The starting design was a 79-residue minibinder that laid several strands and their connecting loops against the FAD-binding domain of NADH-cytochrome b5 reductase 1 from Saccharomyces cerevisiae. All structures and binding effects here were computed, not measured, and may be mistaken.

Target sequence: NDFQSFPLVEKTILTHNTSMYKFGLPHADDVLGLPIGQHIVIKANINGKDITRSYTPTSLDGDTKGNFELLVKSYPTGNVSKMIGELKIGDSIQIKGPRGNYHYE

Starting binder: MEIKRDDLRFVNLGIILLVEYENYEIFIKAHPSNGLVRYTFSGFREGSEEEFGLVFILPSDASEEDFLDILREFIRRLQ

Predicted complex (target, then binder):
């Protein structure tokens, strides 16, 4: 229950090492449910070791249904960002959230 | 020591605006709705995969200087 899996459904290349990744939610009307000012945690198993990193989605619940988006800058020496950069359409990530500090709107 | 517009490099990547300042890269997406624009900022230090994100809100008719103000605030927090 702490981590849930969501499939990659779209990748948009922005720069040589930065892309926007869209992940599908189970139903078209679903929202991620992330309060403004909070973030999600992504887990990757890399060489038998679980590594986590925090990301703030570039999508907002108010205008995005059925998916959420992450902007990820990937480095060859990275961990979670490298795993994300290697995903193919249909591969999944594991996410837990929300987490973070309150943010004024 | 206020950041001036000329200190910033703006790169239009379509739905994402990239702002480069010193060793930082800042990716910004606009979310317009109901007379407001919500901006998701994703900031990175050069060479690091660690992301820092915030959301700012401006009126739809906000000026360029209003936008520069939230950008300055984001950079301040990123540092």
């Amino acid at each position: 229950n702490d981590f849930q899996s969501f499939p990659l459904v779209e990748k948009t290349i922005l720069t040589h090492n930065t892309s926007m990744y869209k992940f599908g939610l189970p139903h078209a009307d679903d929202v991620l449910g992330l309060p403004i000012g909070q973030h999600i945690v992504i887990k990757a198993n890399i060489n038998g070791k679980d590594i986590t990193r925090s990301y703030t989605p570039t999508s907002l619940d108010g205008d995005t249904k059925g998916n959420f988006e992450l902007l990820v800058k990937s480095y060859p020496t990275g961990n979670v960002s490298k795993m994300i950069g290697e995903l193919k359409i249909g591969d999944s990530i594991q996410i837990k959230g929300p987490r973070g500090n309150y943010h004024y709107e | 020591m206020e950041i001036k517009r000329d200190d910033l490099r703006f790169v239009n990547l379509g739905i994402i605006l990239l702002v480069e300042y010193e060793n930082y890269e800042i990716f910004i997406k606009a979310h317009p709705s109901n007379g407001l624009v919500r901006y998701t900022f994703s900031g990175f230090r050069e060479g690091s995969e660690e992301e820092f994100g915030l959301v700012f809100i401006l009126p739809s008719d906000a000026s360029e200087e209003d936008f520069l103000d939230i950008l300055r605030e984001f950079i301040r927090r990123l540092q």

The binder's Leu13, Ile15, Ile16, Phe27 and Phe44 covered a hydrophobic patch formed by target Leu14, Met20 and Leu71. Binder His31 hydrogen-bonded to target Asp63 and the Thr58 backbone, while binder Glu25 and Lys29 formed salt bridges with target Lys73 and Glu69. An acidic binder loop, carrying Glu49, Glu50 and Glu51, met target Arg53, Thr56 and Ser81. Each round was compared with the parent, the best design up to that point.

Round 1, I16V+H31Q+S48N+V55T, was predicted to bind worse. Binder Gln31 lacked both of histidine's hydrogen bonds, and the shorter Val16 no longer reached target Met20 or Leu71. The missing hydrogen bonds were a plausible cause, but the four mutations could not be separated.

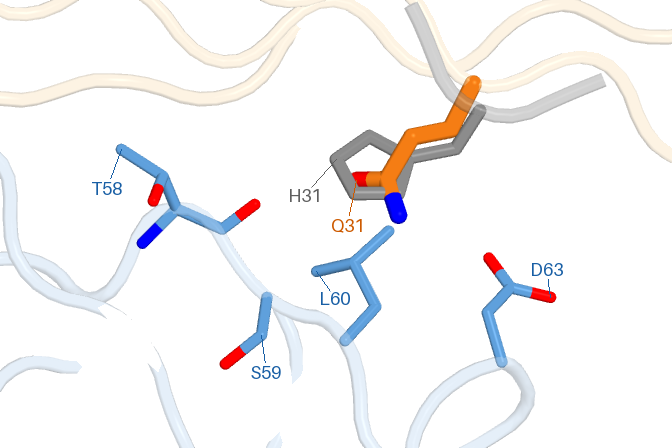
H31Q beside target Thr58, Ser59, Leu60 and Asp63, with the old side chain gray, the new one orange and target residues blue. Throughout, dashed lines are the polar contacts of just the one model drawn; a bond that most other predictions lack is treated as absent in the text.

In round 2, E49Y+E51Y also ranked below the starting design. Binder Tyr49 found contacts with target Tyr75 and Thr77 but gave up the salt bridge to Arg53 and the hydrogen bonds to Asn79 and Ser81. Binder Tyr51 kept the bond to the target's Thr56 backbone. The added aromatic packing may not have repaid the loss of a well-paired carboxylate.

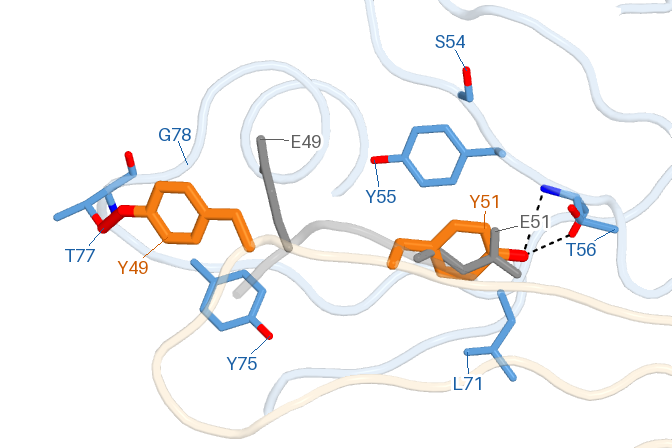
E49Y+E51Y near target Tyr55, Thr56, Tyr75 and Thr77.

Round 3, S33I+E49D, left predicted binding about the same, and the parent stayed. Binder Ile33 gained contact with target Gly62 and Asp63. Binder Asp49, one carbon shorter than glutamate, lost target Arg53 but still hydrogen-bonded to Ser81. The two effects may have been small, or may have cancelled.

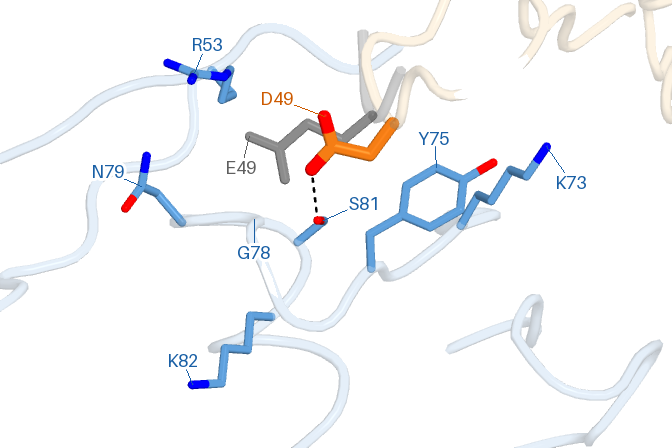
E49D among target Arg53, Tyr75, Asn79 and Ser81.

H31T alone, in round 4, was predicted to weaken binding greatly. Threonine still touched target Asp63 but lost both hydrogen bonds and the packing against Ser59 and Leu60. Binder Thr40 also lost its target contacts. Histidine's ring can both pack and hydrogen-bond, and a short, branched side chain apparently could not stand in for it.

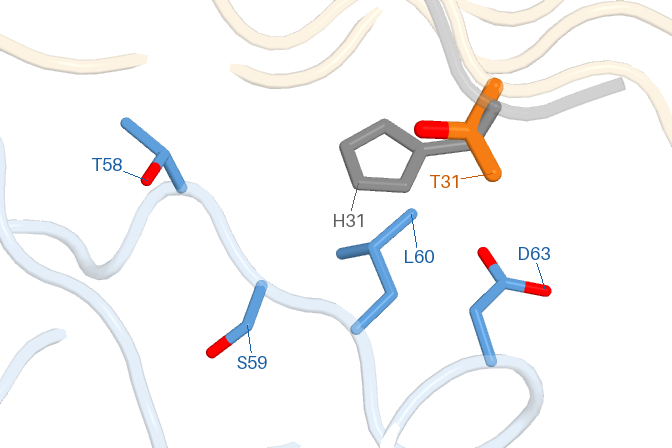
H31T with target Thr58, Ser59, Leu60 and Asp63.

Round 5 combined I16V+S33E+E49D+S60E and ranked level with the starting design, which remained the parent. Neither new glutamate made a lasting target contact. Binder Val16 and Asp49 again reached less of the target, suggesting that both positions tolerated a shorter side chain.

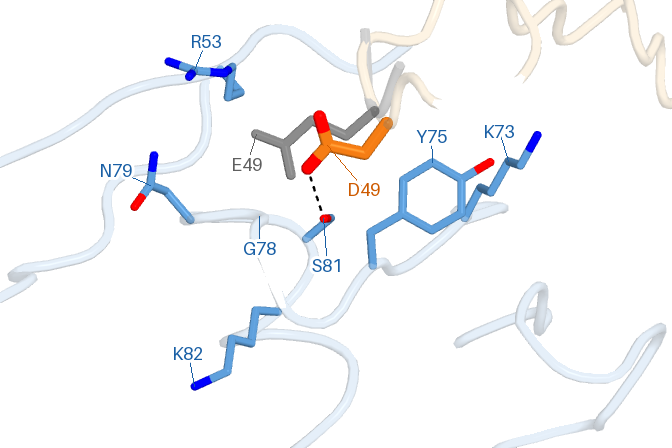
E49D shown against target Arg53, Gly78, Asn79 and Ser81.

In round 6, I16V+S42I+F44Y+E49D was predicted to bind better and became the parent. Where binder Ser42 had only grazed target Thr56, Thr58 and Leu71, isoleucine rested against them. Binder Tyr44 kept phenylalanine's packing and added hydrogen bonds to the backbone of target Leu71 and Lys73, a natural role for its hydroxyl. Since the other two mutations had appeared in a neutral round, S42I and F44Y were the likelier contributors, although neither was tested alone.

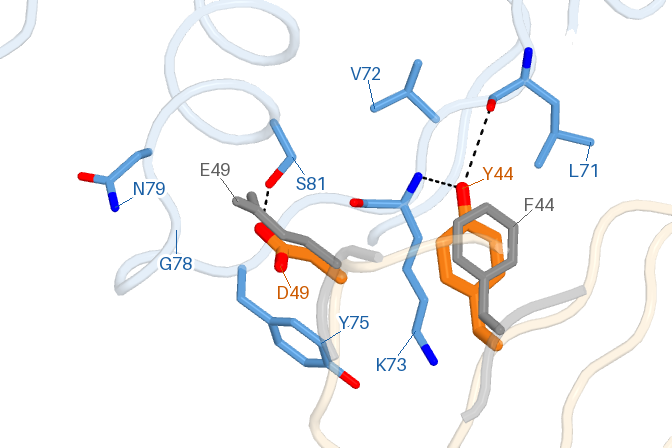
F44Y+E49D beside target Leu71, Lys73, Tyr75 and Ser81.

Round 7, V16Y+G47M, ranked worse than this new parent. Binder Tyr16 spread across the hydrophobic patch and hydrogen-bonded to target Thr58 and Glu69, while binder Met47 kept its backbone bond to target Tyr75. Binder Glu73 came near the like-charged target Glu105. That repulsion, or crowding by the ring, may have outweighed the gains, but the contacts gave no clear answer.

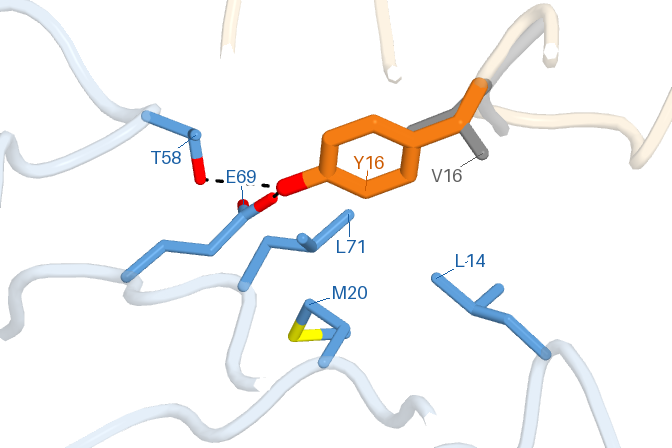
V16Y with target Leu14, Met20, Thr58, Glu69 and Leu71.

With G47I, round 8 made no real difference to predicted binding and was not carried forward. The backbone bond to target Tyr75 disappeared, as did binder His31's hydrogen bonds, while binder Val16 and Tyr44 gained packing. Those gains may have compensated, or histidine's value may have lain partly in its fit.

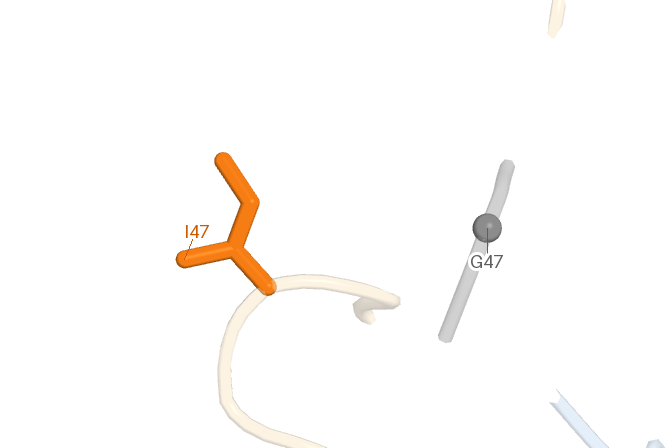
G47I, with the old binder laid onto the new pose and no target residue close enough to draw.

R38Y, in round 9, was predicted to strengthen binding slightly and joined the parent. Arginine had lain against target Leu60, and tyrosine reached Ile36 as well. A broad, uncharged ring probably suited these aliphatic neighbours better than a flexible, charged chain.

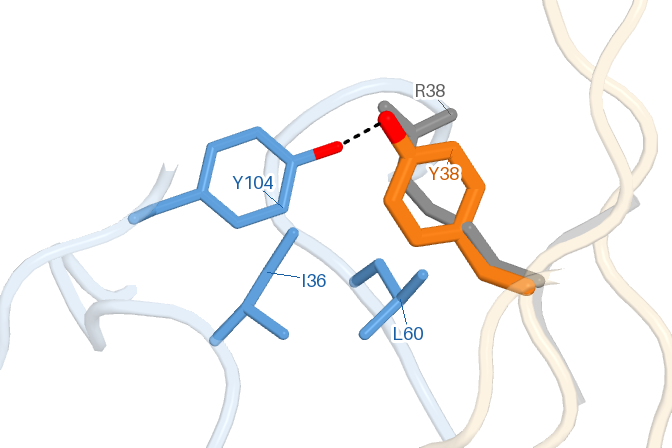
R38Y near target Ile36, Leu60 and Tyr104.

Round 10 tried L36W+G47Y+D49I+E51N, which was predicted to bind worse. Neither new aromatic residue settled on the target. The binder lost its hydrogen bonds from position 47 to target Tyr75 and from position 49 to Ser81, though binder Asn51 gained one to the target's Leu71 backbone. As in round 2, removing the acid at binder position 49 was a possible cause, mixed with other changes.

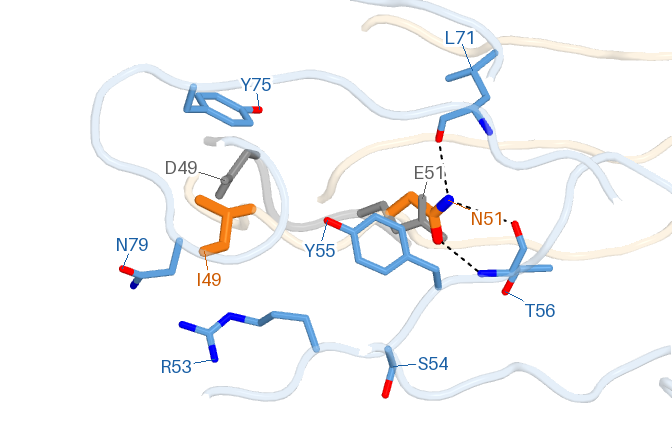
D49I+E51N among target Arg53, Tyr55, Thr56, Leu71 and Tyr75.

In round 11, E25Y+H31Y+I42Y+E51W ranked far worse. The binder could not be placed reliably, so no new contacts could be read. Large aromatics had replaced a salt-bridging glutamate, the sensitive histidine, a well-packed isoleucine and a hydrogen-bonding loop residue, and any of these might have mattered.

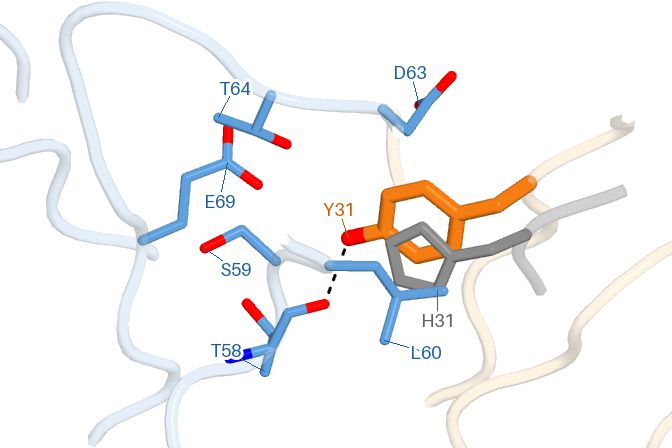
H31Y with target Thr58, Ser59, Leu60 and Asp63.

The single mutation of round 12, I15W, was predicted to weaken binding. Tryptophan retained contact with target Leu14 and Met20 and added Thr12, so the contacts did not explain the result. Touching more of the target was no guarantee of a better rank.

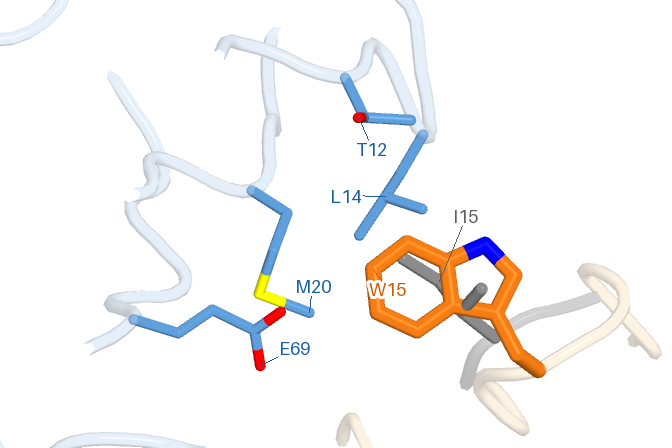
I15W beside target Thr12, Leu14, Met20 and Glu69.

Round 13, T40V+E51P, ranked slightly better, and both mutations entered the parent. Binder Val40, with a methyl in place of threonine's hydroxyl, met target Leu60 as well as Thr58. Binder Pro51 stayed against target Tyr55 but lost the hydrogen bond to Thr56. Better nonpolar packing, a stiffer loop or both could have supplied the small gain.

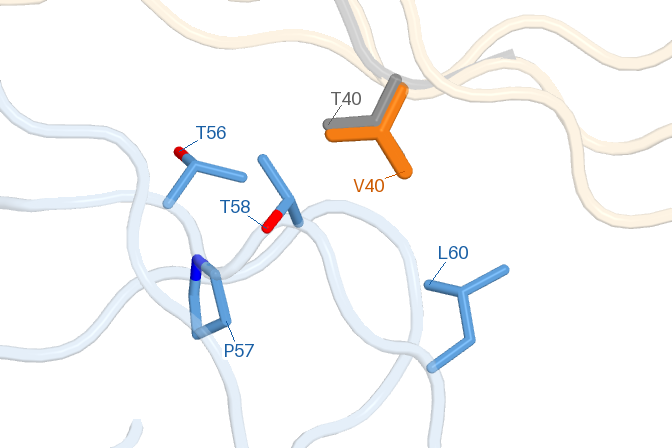
T40V near target Thr56, Pro57, Thr58 and Leu60.

For V16M+Y38W, in round 14, the prediction was weaker binding. Binder Met16 traded target Leu14 for Met20 and Leu71, while binder Trp38 reached only the same partners as tyrosine. Extra bulk may have fitted poorly at either position, but the contacts did not show which.

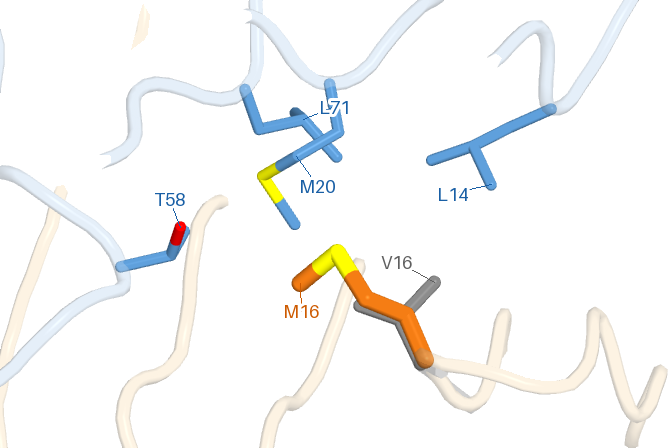
V16M among target Leu14, Met20, Thr58 and Leu71.

Round 15, E2K+I15P, ranked about even with the parent and was not kept. Binder position 2 had no stable target contact before or after. Binder Pro15 lost target Thr12 but still covered Leu14 and Met20, suggesting that a compact nonpolar residue was enough there.

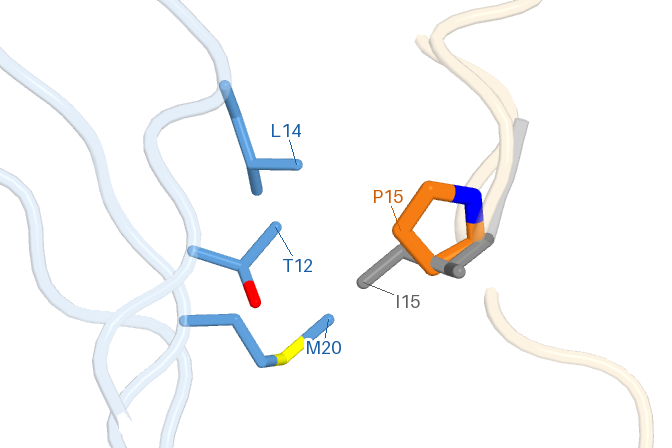
I15P with target Thr12, Leu14 and Met20.

The best design overall was therefore that of round 13, carrying I16V+R38Y+T40V+S42I+F44Y+E49D+E51P. It was predicted to bind far better than the start, with a confidently modelled interface.

Final binder: MEIKRDDLRFVNLGIVLLVEYENYEIFIKAHPSNGLVYYVFIGYREGSDEPFGLVFILPSDASEEDFLDILREFIRRLQ

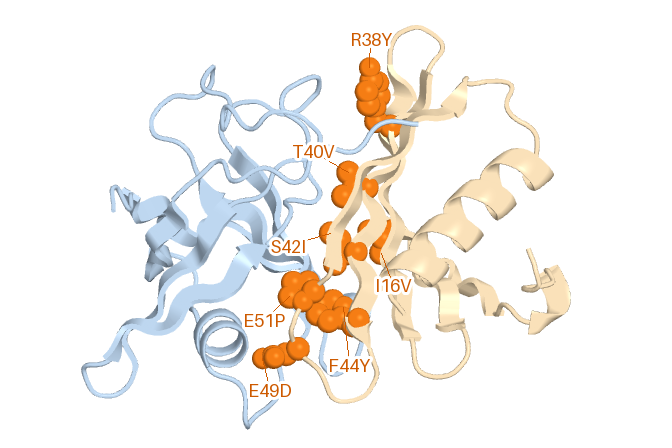
The whole final complex, with the target pale blue, the binder pale orange and side chains that differ from the start as orange spheres.

Taken together, the predictions favored a binder that kept His31 against the target's Thr58 to Asp63 loop and placed nonpolar surface nearby: binder Tyr38 on target Ile36 and Leu60, Val40 on Thr58 and Leu60, and Ile42 on Thr56, Thr58 and Leu71. The best design also had Tyr44 hydrogen-bonding to the target backbone, an acid at position 49 beside target Ser81 and Arg53, and Pro51 on target Tyr55. It retained the salt bridges from its Glu25 and Lys29, though their worth was never isolated. At binder positions 15 and 16, compact hydrophobic residues were preferred over the target's Leu14 patch. The predictions argued most clearly against replacing His31 or putting tryptophan at position 15 and, less certainly, against enlarging position 16, removing the acid at 49 or adding several large aromatics at once.